# An Antibody Fv Against YjbR

A phenylalanine on a loop of YjbR, a protein from Paracoccus, lay where the heavy chain (HC) and light chain (LC) of a designed antibody Fv met, and both chains leaned on it. The rest of the site spread over helices, strands and further loops.

Target sequence: MSDVSPAAGALDGARAAWDCLQSVALPAGWRRDLTENGFIQHDLRFYHGDDWMFSAVMNQGWVLWYSRRPAIRAGLVDPAAMLDAFPDARWKDKGEVKLRLSDESQAQAVWDWTMGR

Starting Fv: VH: EVQLVESGGGLVQPGGSLRLSCAASGFAFALFFMNWVRQAPGKGLEWVGEIRTILIDYTTHYAESVKGRFTISRDDSKNSLYLQMNSLKTEDTAVYYCARGDPGDGGSDFYGYGSDPWGQGTTVTVSS VL: DIVMTQTPLSLSVTPGQPASISCKSSQSSLYPDEDLLVNWVLQKPGQSPQRLIYETSKRASGVPDRFSGSGSGTDFTLKISRVEAEDVGVYYCMQTEGPRTFGQGTKLEIK

Backbone model:
């Protein structure tokens, strides 16, 4: 008999979301760097040229996806449109838009929505 | 019904060792970073360190004052957090609390957990 | 490490009156375009600490709405709109971005 706990499901989902974002194909001029410096570890950063556009941060049972101000200024993310497309997204104080990703499907969906598939 | 119960405190001589435990219940322990915080007699709060989840390879971080002497570990199957304290000094005398990690952007509120993520504390006295 | 400096260190308040505690960090967030996030913790006499405010302005579950937090950059404030006798204790701010650090504490007493 297999045992399934709520914690195990959340951990598996977060890992799958992380693996998805670590493996998505990048358009020309983009790069992805894993940053483990300092206190915040497992921060997967997405750059276009020198602009730090997105972060995926492993958290307590989900991946936190940050659409950073350079992505907003470039028009890659319209915060109002993102809040509409992803009702769980949060946009605080004209800052970055944050979204929790609890599984692979959510990670793929936000990537596809963002990068214009 | 979130509970954190520390144990293992006691009197120990300088240079000695002690292992503290924190038993957790009422929440999904494996999903949370966990912390140790201490308070010396008559003093303020001092963060001791943290341990993260299996998703981040159980990585640990420590305050400079305890690096190399203290080791935090956890056993998610037992909902337990541990603090191994070696080479104890008189300045390590304190009440030691375990505390559930704050996810930084509303994680605990998202799950609706209670308002008291701190234990009752266990007293460590390092004295010759 | 980020140093958190509280003022005042001691506060004596008539019941029903407002109180305000300031906390200043030695630096802003390490991340561009982010605000440093600050928690507020209360330790009542003889008790374990309890969280009042997280993420600078969000009240923890069960915390009365007379408590509010605000701030950005390096300047943060805890306000109590109407102090009650049960609010006695030591209030600590704490930054949560790096290795956690607490302010020195502000002891609140009733006149």
């Amino acid at each position: 008999m297999s045992d399934v706990s709520p914690a195990a499901g959340a951990l598996d989902g977060a890992r799958a979301a992380w693996d998805c974002l670590q493996s998505v194909a990048l358009p020309a001029g983009w790069r992805r760097d894993l940053t483990e410096n300092g206190f915040i570890q497992h921060d997967l950063r997405f750059y276009h040229g020198d602009d730090w556009m997105f972060s995926a941060v492993m958290n307590q049972g989900w991946v936190l996806w940050y659409s950073r101000r350079p992505a907003i200024r470039a028009g890659l993310v319209d915060p109002a449109a993102m809040l509409d497309a992803f009702p769980d997204a949060r946009w605080k104080d004209k800052g970055e838009v944050k979204l929790r990703l609890s599984d692979e499907s959510q990670a793929q969906a936000v990537w596809d929505w963002t990068m214009g598939r | 019904e979130v509970q954190l119960v520390e144990s293992g405190g006691g009197l120990v001589q300088p240079g000695g060792s002690l292992r503290l435990s924190c038993a957790a219940s009422g929440f999904a322990f494996a999903l949370f970073f966990m912390n140790w915080v201490r308070q010396a007699p008559g003093k303020g709060l001092e963060w001791v360190g943290e341990i993260r989840t299996i998703l981040i390879d159980y990585t640990t971080h420590y305050a400079e004052s305890v690096k190399g002497r203290f080791t935090i570990s956890r056993d998610d199957s037992k909902n337990s957090l541990y603090l191994q304290m070696n080479s104890l000094k008189t300045e390590d005398t304190a009440v030691y609390y375990c505390a559930r990690g704050d996810p930084g952007d509303g994680g605990s509120d998202f799950y609706g957990y209670g308002s008291d993520p701190w234990g009752q504390g266990t007293t460590v006295t390092v004295s010759s | 490490d980020i140093v958190m400096t509280q003022t005042p260190l001691s506060l004596s308040v008539t019941p029903g009156q407002p109180a305000s505690i300031s906390c200043k960090s030695s630096q802003s967030s390490l991340y561009p375009d982010e605000d440093l996030l600050v928690n507020w913790v209360l330790q009542k006499p003889g008790q374990s600490p309890q969280r009042l405010i997280y993420e600078t302005s969000k009240r923890a579950s069960g915390v009365p709405d007379r408590f509010s937090g605000s701030g950005s950059g390096t300047d943060f404030t805890l306000k109590i709109s109407r102090v009650e006798a049960e609010d006695v204790g030591v209030y600590y701010c704490m930054q949560t971005e790096g290795p956690r650090t607490f302010g020195q504490g502000t002891k609140l007493e009733i006149k």

All structures were computed, and each verdict on binding is a prediction drawn from a modelled interface, not a measurement. Numbering is sequential along each chain. Antibody residues are marked HC or LC, and unmarked residues belong to YjbR. Each mutant was compared with the reference, meaning the best design up to that point.

## The N-terminal helix and the Phe39 loop

Changing HC Leu31 to Arg made the modelled interaction far weaker. The leucine, in CDR-H1, had rested against Ala7, Ala10 and Leu11, a nonpolar face of the target's N-terminal helix. The mutant could not be placed reliably, but that face probably offered a charged group little in return for lost water.

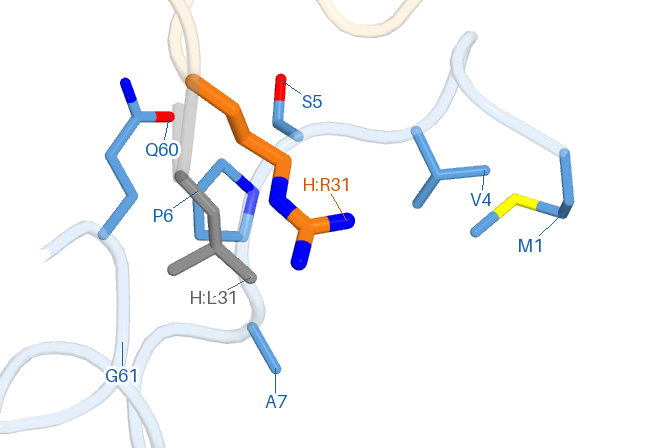
HC Leu31 to Arg near Pro6, Ala7 and Gln60, with the old side chain gray, the new one orange and target residues blue. Here and below, any dashes link polar atoms that lie close in one sampled model; the text follows the consensus of the predictions, so the two can differ.

HC Arg52 to Gly, together with LC Glu34 to Arg, left the modelled interaction about the same, and neither change was kept. HC Arg52's hydrogen bond to the Phe39 backbone disappeared, while HC His61 gained one there. LC Arg34 packed against Tyr66 and replaced a like-charge approach to Glu96 with a salt bridge, but it also came close to Arg68. Gains and losses may have cancelled.

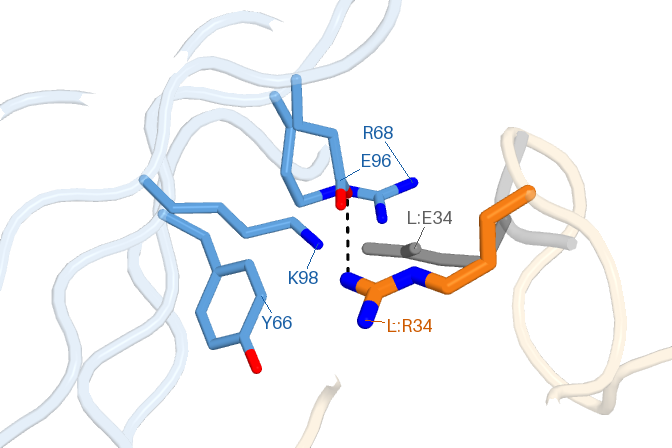
LC Glu34 to Arg among Tyr66, Arg68, Glu96 and Lys98.

With HC Ile56 to Gly and HC Asp105 to Ser, the modelled interaction became much weaker. The isoleucine, in CDR-H2, had covered His42 and Met58, and the aspartate, in CDR-H3, had touched Leu64. Glycine would remove packing and loosen the loop, although no dependable structure emerged and neither change was tested alone.

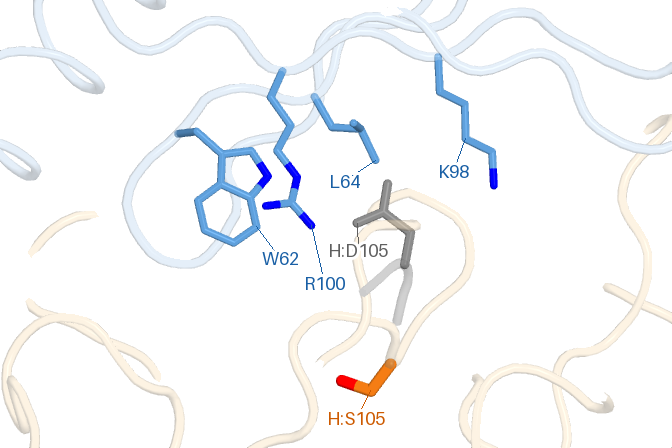
HC Asp105 to Ser beside Trp62, Leu64 and Arg100.

Pairing HC Ile56 to Lys with LC Gly98 to Tyr greatly weakened the modelled interaction and left the binding geometry uncertain. Lysine would bring a charge against His42 and Met58, while tyrosine would add a large ring where the CDR-L3 glycine had only grazed Phe39. Either could have been responsible.

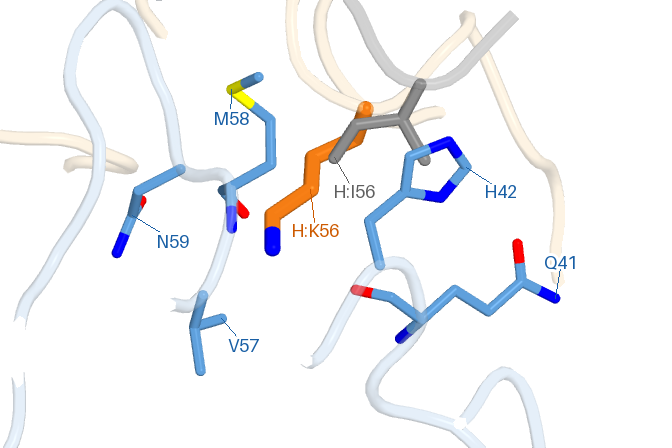
HC Ile56 to Lys near Gln41, His42 and Met58.

The mutant combining HC Leu31 to Asp and HC Leu55 to Lys had a far weaker modelled interaction. Both leucines had contacted Leu11, and HC Leu55 had also lain against Arg15 and Met58. The new contacts could not be established, but charges plausibly suited this largely nonpolar patch poorly.

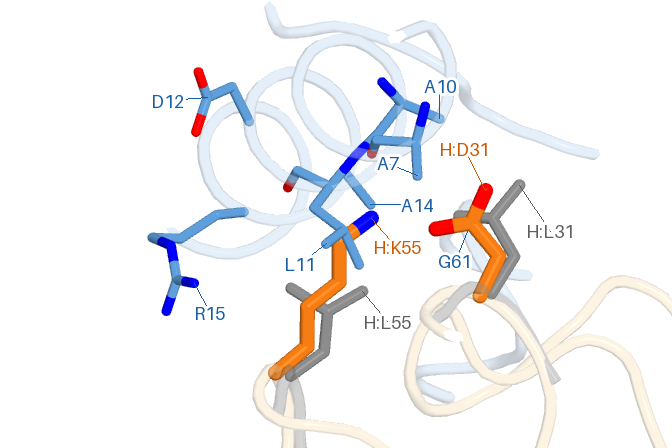
HC Leu31 to Asp and HC Leu55 to Lys along Ala7, Ala10, Leu11 and Arg15.

On its own, HC Leu31 to Asp made the modelled interaction much weaker, again without a trustworthy pose. Charges of both signs had now failed opposite Ala7, Ala10 and Leu11, which suggested a need for hydrophobic packing. The starting Fv remained the reference.

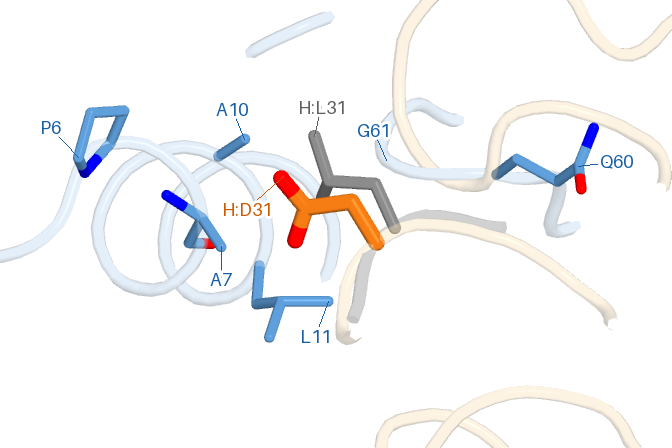
HC Leu31 to Asp facing Ala7, Ala10 and Leu11.

## The loop from Asn59 to Trp62

When HC Thr53 to Asn was combined with HC Pro103 to His, the modelled interaction grew far stronger. The threonine had made no lasting contact, whereas the asparagine hydrogen-bonded to the backbone of Asn59, perhaps because its amide reached farther than a hydroxyl. In CDR-H3, the proline's packing against Gln60 gave way to histidine against Trp62. HC Thr59 lost its hydrogen bond to Gln41, and LC Asp33 its salt bridge to Arg69. This comparison could not divide the credit between the changes, and both entered the reference.

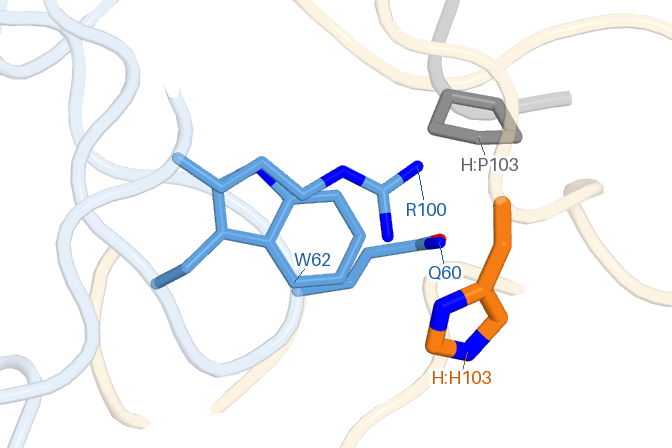
HC Pro103 to His with Gln60, Trp62 and Arg100.

## The light-chain side of the site

LC Gly98 to Lys weakened the modelled interaction. The lysine packed against Phe39, which glycine had merely brushed, so the contacts did not explain the loss. A partly buried charge or a strained loop may have cost more than the packing returned.

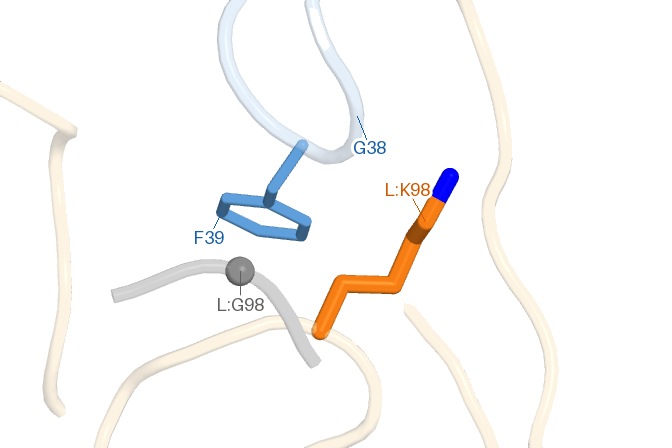
LC Gly98 to Lys next to Gly38 and Phe39.

After LC Asp33 to Tyr, the modelled interaction was weaker. In the reference, this CDR-L1 aspartate lay against Arg69 and Pro70 and formed a salt bridge with Arg73. Tyrosine contacted Arg69 and Glu96, but its neutral ring apparently could not make up for the ion pair.

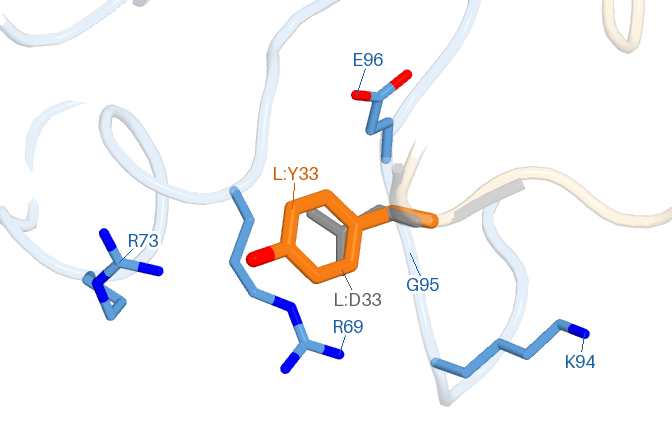
LC Asp33 to Tyr near Arg69, Arg73 and Glu96.

HC Gly104 to Tyr plus LC Tyr31 to Trp produced a much weaker modelled interaction. The glycine had no persistent target contact, and LC Tyr31 had rested on Ile40. Both changes added bulk, so crowding was possible, but the mutant gave no reliable structure to confirm it.

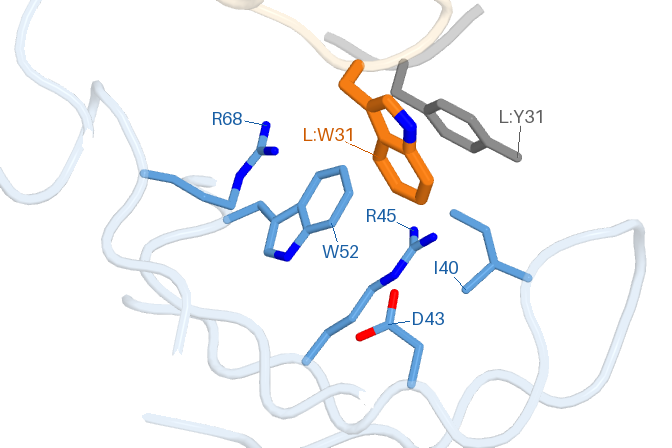
LC Tyr31 to Trp beside Ile40, Trp52 and Arg68.

Changing LC Leu37 to Glu strengthened the modelled interaction. The leucine had not engaged the target steadily, while the glutamate formed a salt bridge with Lys92, and HC Glu50 regained contact with Phe39. The carboxylate seemed to add an attraction without sacrificing any packing against the target. This mutant became the reference.

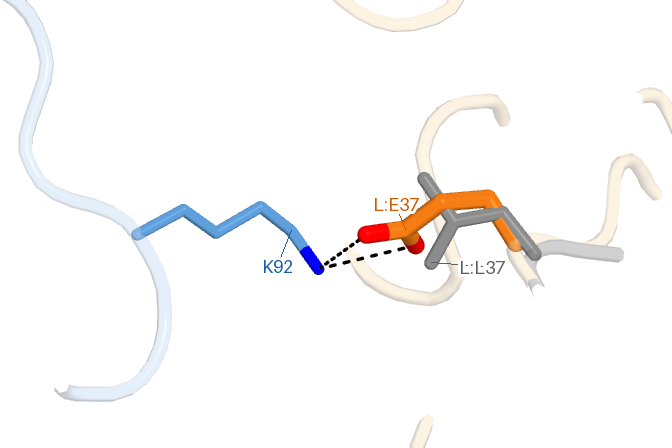
LC Leu37 to Glu opposite Lys92.

## Around His42 and Met58

HC Leu55 to Tyr left the modelled interaction far weaker. Leucine had fitted against Leu11, Arg15 and Met58, and no convincing placement was found for the mutant. A longer, rigid ring with a polar tip probably matched that space poorly.

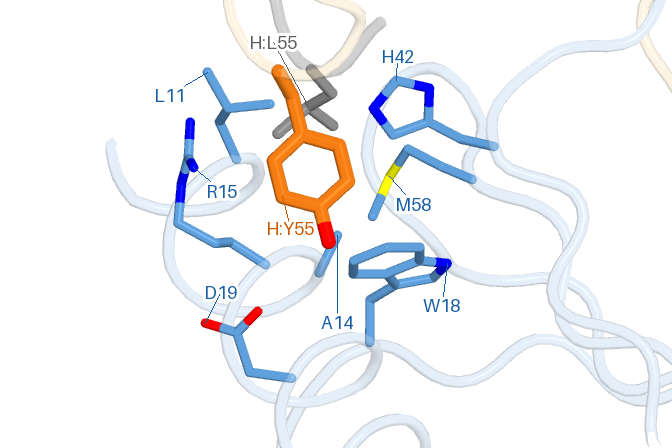
HC Leu55 to Tyr among Leu11, Arg15, Trp18 and Met58.

With HC Ile56 to Asn and HC Ser115 to Phe, the modelled interaction became stronger, and both changes were carried forward. Asparagine, close to isoleucine in size, kept the packing against His42 and Met58 while adding hydrogen bonds to His42 and the Met58 backbone. Nearby, HC Asp57 also bonded to His42, and elsewhere HC Trp47 met Phe39. HC residue 115 had no steady target contact in either form. The contacts therefore pointed to the asparagine, though an indirect effect of the phenylalanine could not be excluded.

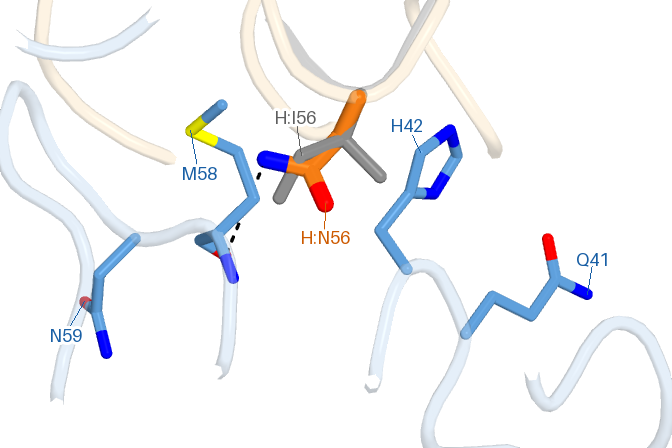
HC Ile56 to Asn with Gln41, His42, Met58 and Asn59.

## CDR-H3 and the target's strands

HC Tyr111 to Phe made little difference to the modelled interaction and was not retained. Phenylalanine settled against Ile40, which tyrosine had scarcely reached. Neither the hydroxyl nor the closer contact appeared to matter much.

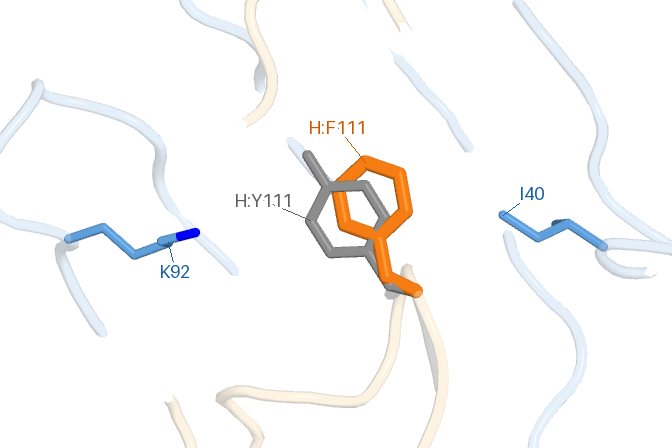
HC Tyr111 to Phe near Ile40 and Lys92.

For HC Phe110 to Tyr, the modelled interaction was essentially unchanged, and the reference stood. The ring still lay on Trp52, Val57 and Tyr66, and the new side chain also touched Ser55 and hydrogen-bonded to Asp43 and Arg45. Meanwhile, LC Tyr31 lost contact with Ile40. The new bonds may only have repaid that loss and the cost of removing water from the polar groups.

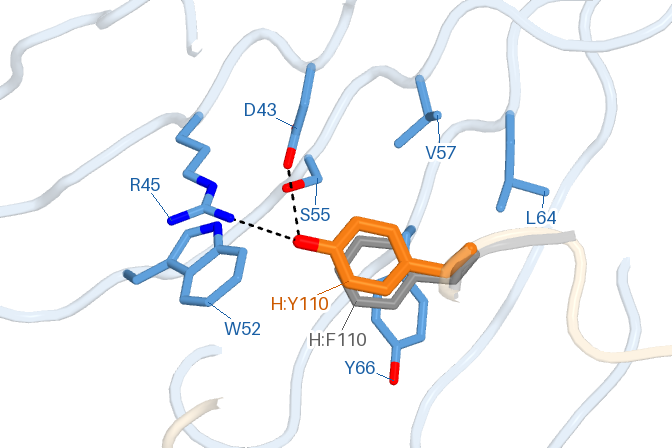
HC Phe110 to Tyr among Asp43, Arg45, Trp52, Val57 and Tyr66.

Together, HC Asn56 to Val and HC Asp109 to Tyr weakened the modelled interaction severely. Valine could not reproduce the amide's hydrogen bonds to His42 and Met58. The aspartate had paired with Arg100, packed against Leu64 and made a backbone hydrogen bond with Asn59. Neither replacement held a stable contact, the Fv shifted, and HC Asn53 and HC Asp57 lost their hydrogen bonds as well. The damage could not be assigned to one change.

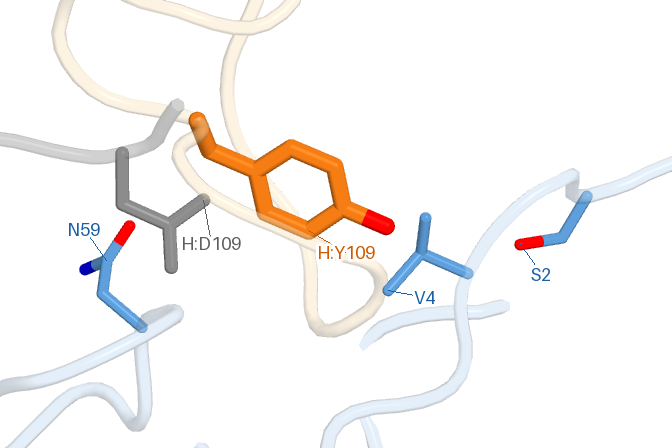
HC Asp109 to Tyr with Ser2, Val4 and Asn59.

Returning HC His103 to Pro kept the modelled interaction at about the same strength, so histidine stayed. Proline now also packed against Trp62, although the backbone hydrogen bond with Arg100 was lost. A backbone hydrogen bond with Gln60 passed from HC Asp102 to HC Gly101. Histidine thus seemed dispensable in this background, hinting that HC Asn53 had supplied more of their earlier joint gain.

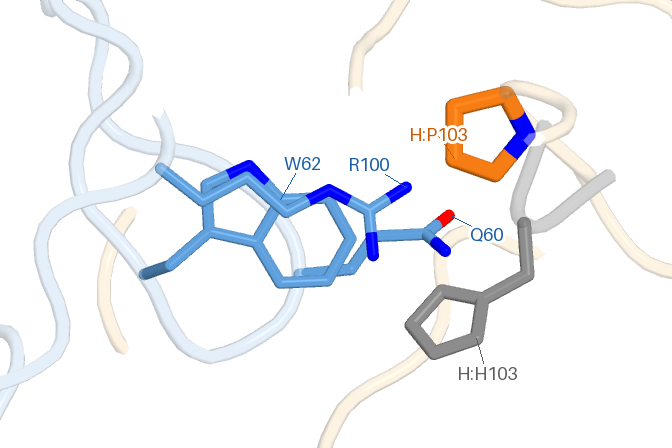
HC His103 to Pro beside Gln60, Trp62 and Arg100.

## The interface as a whole

The best design carried HC Thr53 to Asn, HC Ile56 to Asn, HC Pro103 to His, HC Ser115 to Phe and LC Leu37 to Glu. Its modelled interaction was far stronger than that of the starting Fv, and its interface was predicted with confidence.

Final Fv: VH: EVQLVESGGGLVQPGGSLRLSCAASGFAFALFFMNWVRQAPGKGLEWVGEIRNILNDYTTHYAESVKGRFTISRDDSKNSLYLQMNSLKTEDTAVYYCARGDHGDGGSDFYGYGFDPWGQGTTVTVSS VL: DIVMTQTPLSLSVTPGQPASISCKSSQSSLYPDEDLEVNWVLQKPGQSPQRLIYETSKRASGVPDRFSGSGSGTDFTLKISRVEAEDVGVYYCMQTEGPRTFGQGTKLEIK

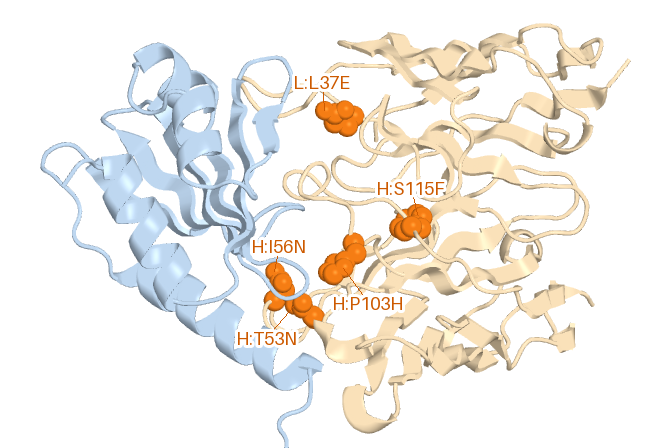
The final complex, with YjbR pale blue, the Fv pale orange and side chains that differ from the start as orange spheres.

The predictions favored aliphatic side chains against the N-terminal helix, as supplied by HC Leu31 and HC Leu55. Beside these, they favored the compact amides of HC Asn53 and HC Asn56, which together bonded to His42 and the backbone of Met58 and Asn59. In CDR-H3, the preferred design set HC Asp109 against Arg100 and an aromatic ring at HC 110 against Trp52, Val57 and Tyr66, while either histidine or proline served at HC 103. On the light chain, the predictions favored carboxylates facing basic residues, notably LC Asp33 at Arg73 and LC Glu37 at Lys92, and a small LC Gly98 beside Phe39.

They argued against charge at HC 31, a bulky ring at HC 55, large side chains at LC 98 and loss of the acid at LC 33. Glycine, lysine and valine at HC 56 also fared poorly, though only paired changes tested them. Added contacts alone did not ensure stronger predicted binding.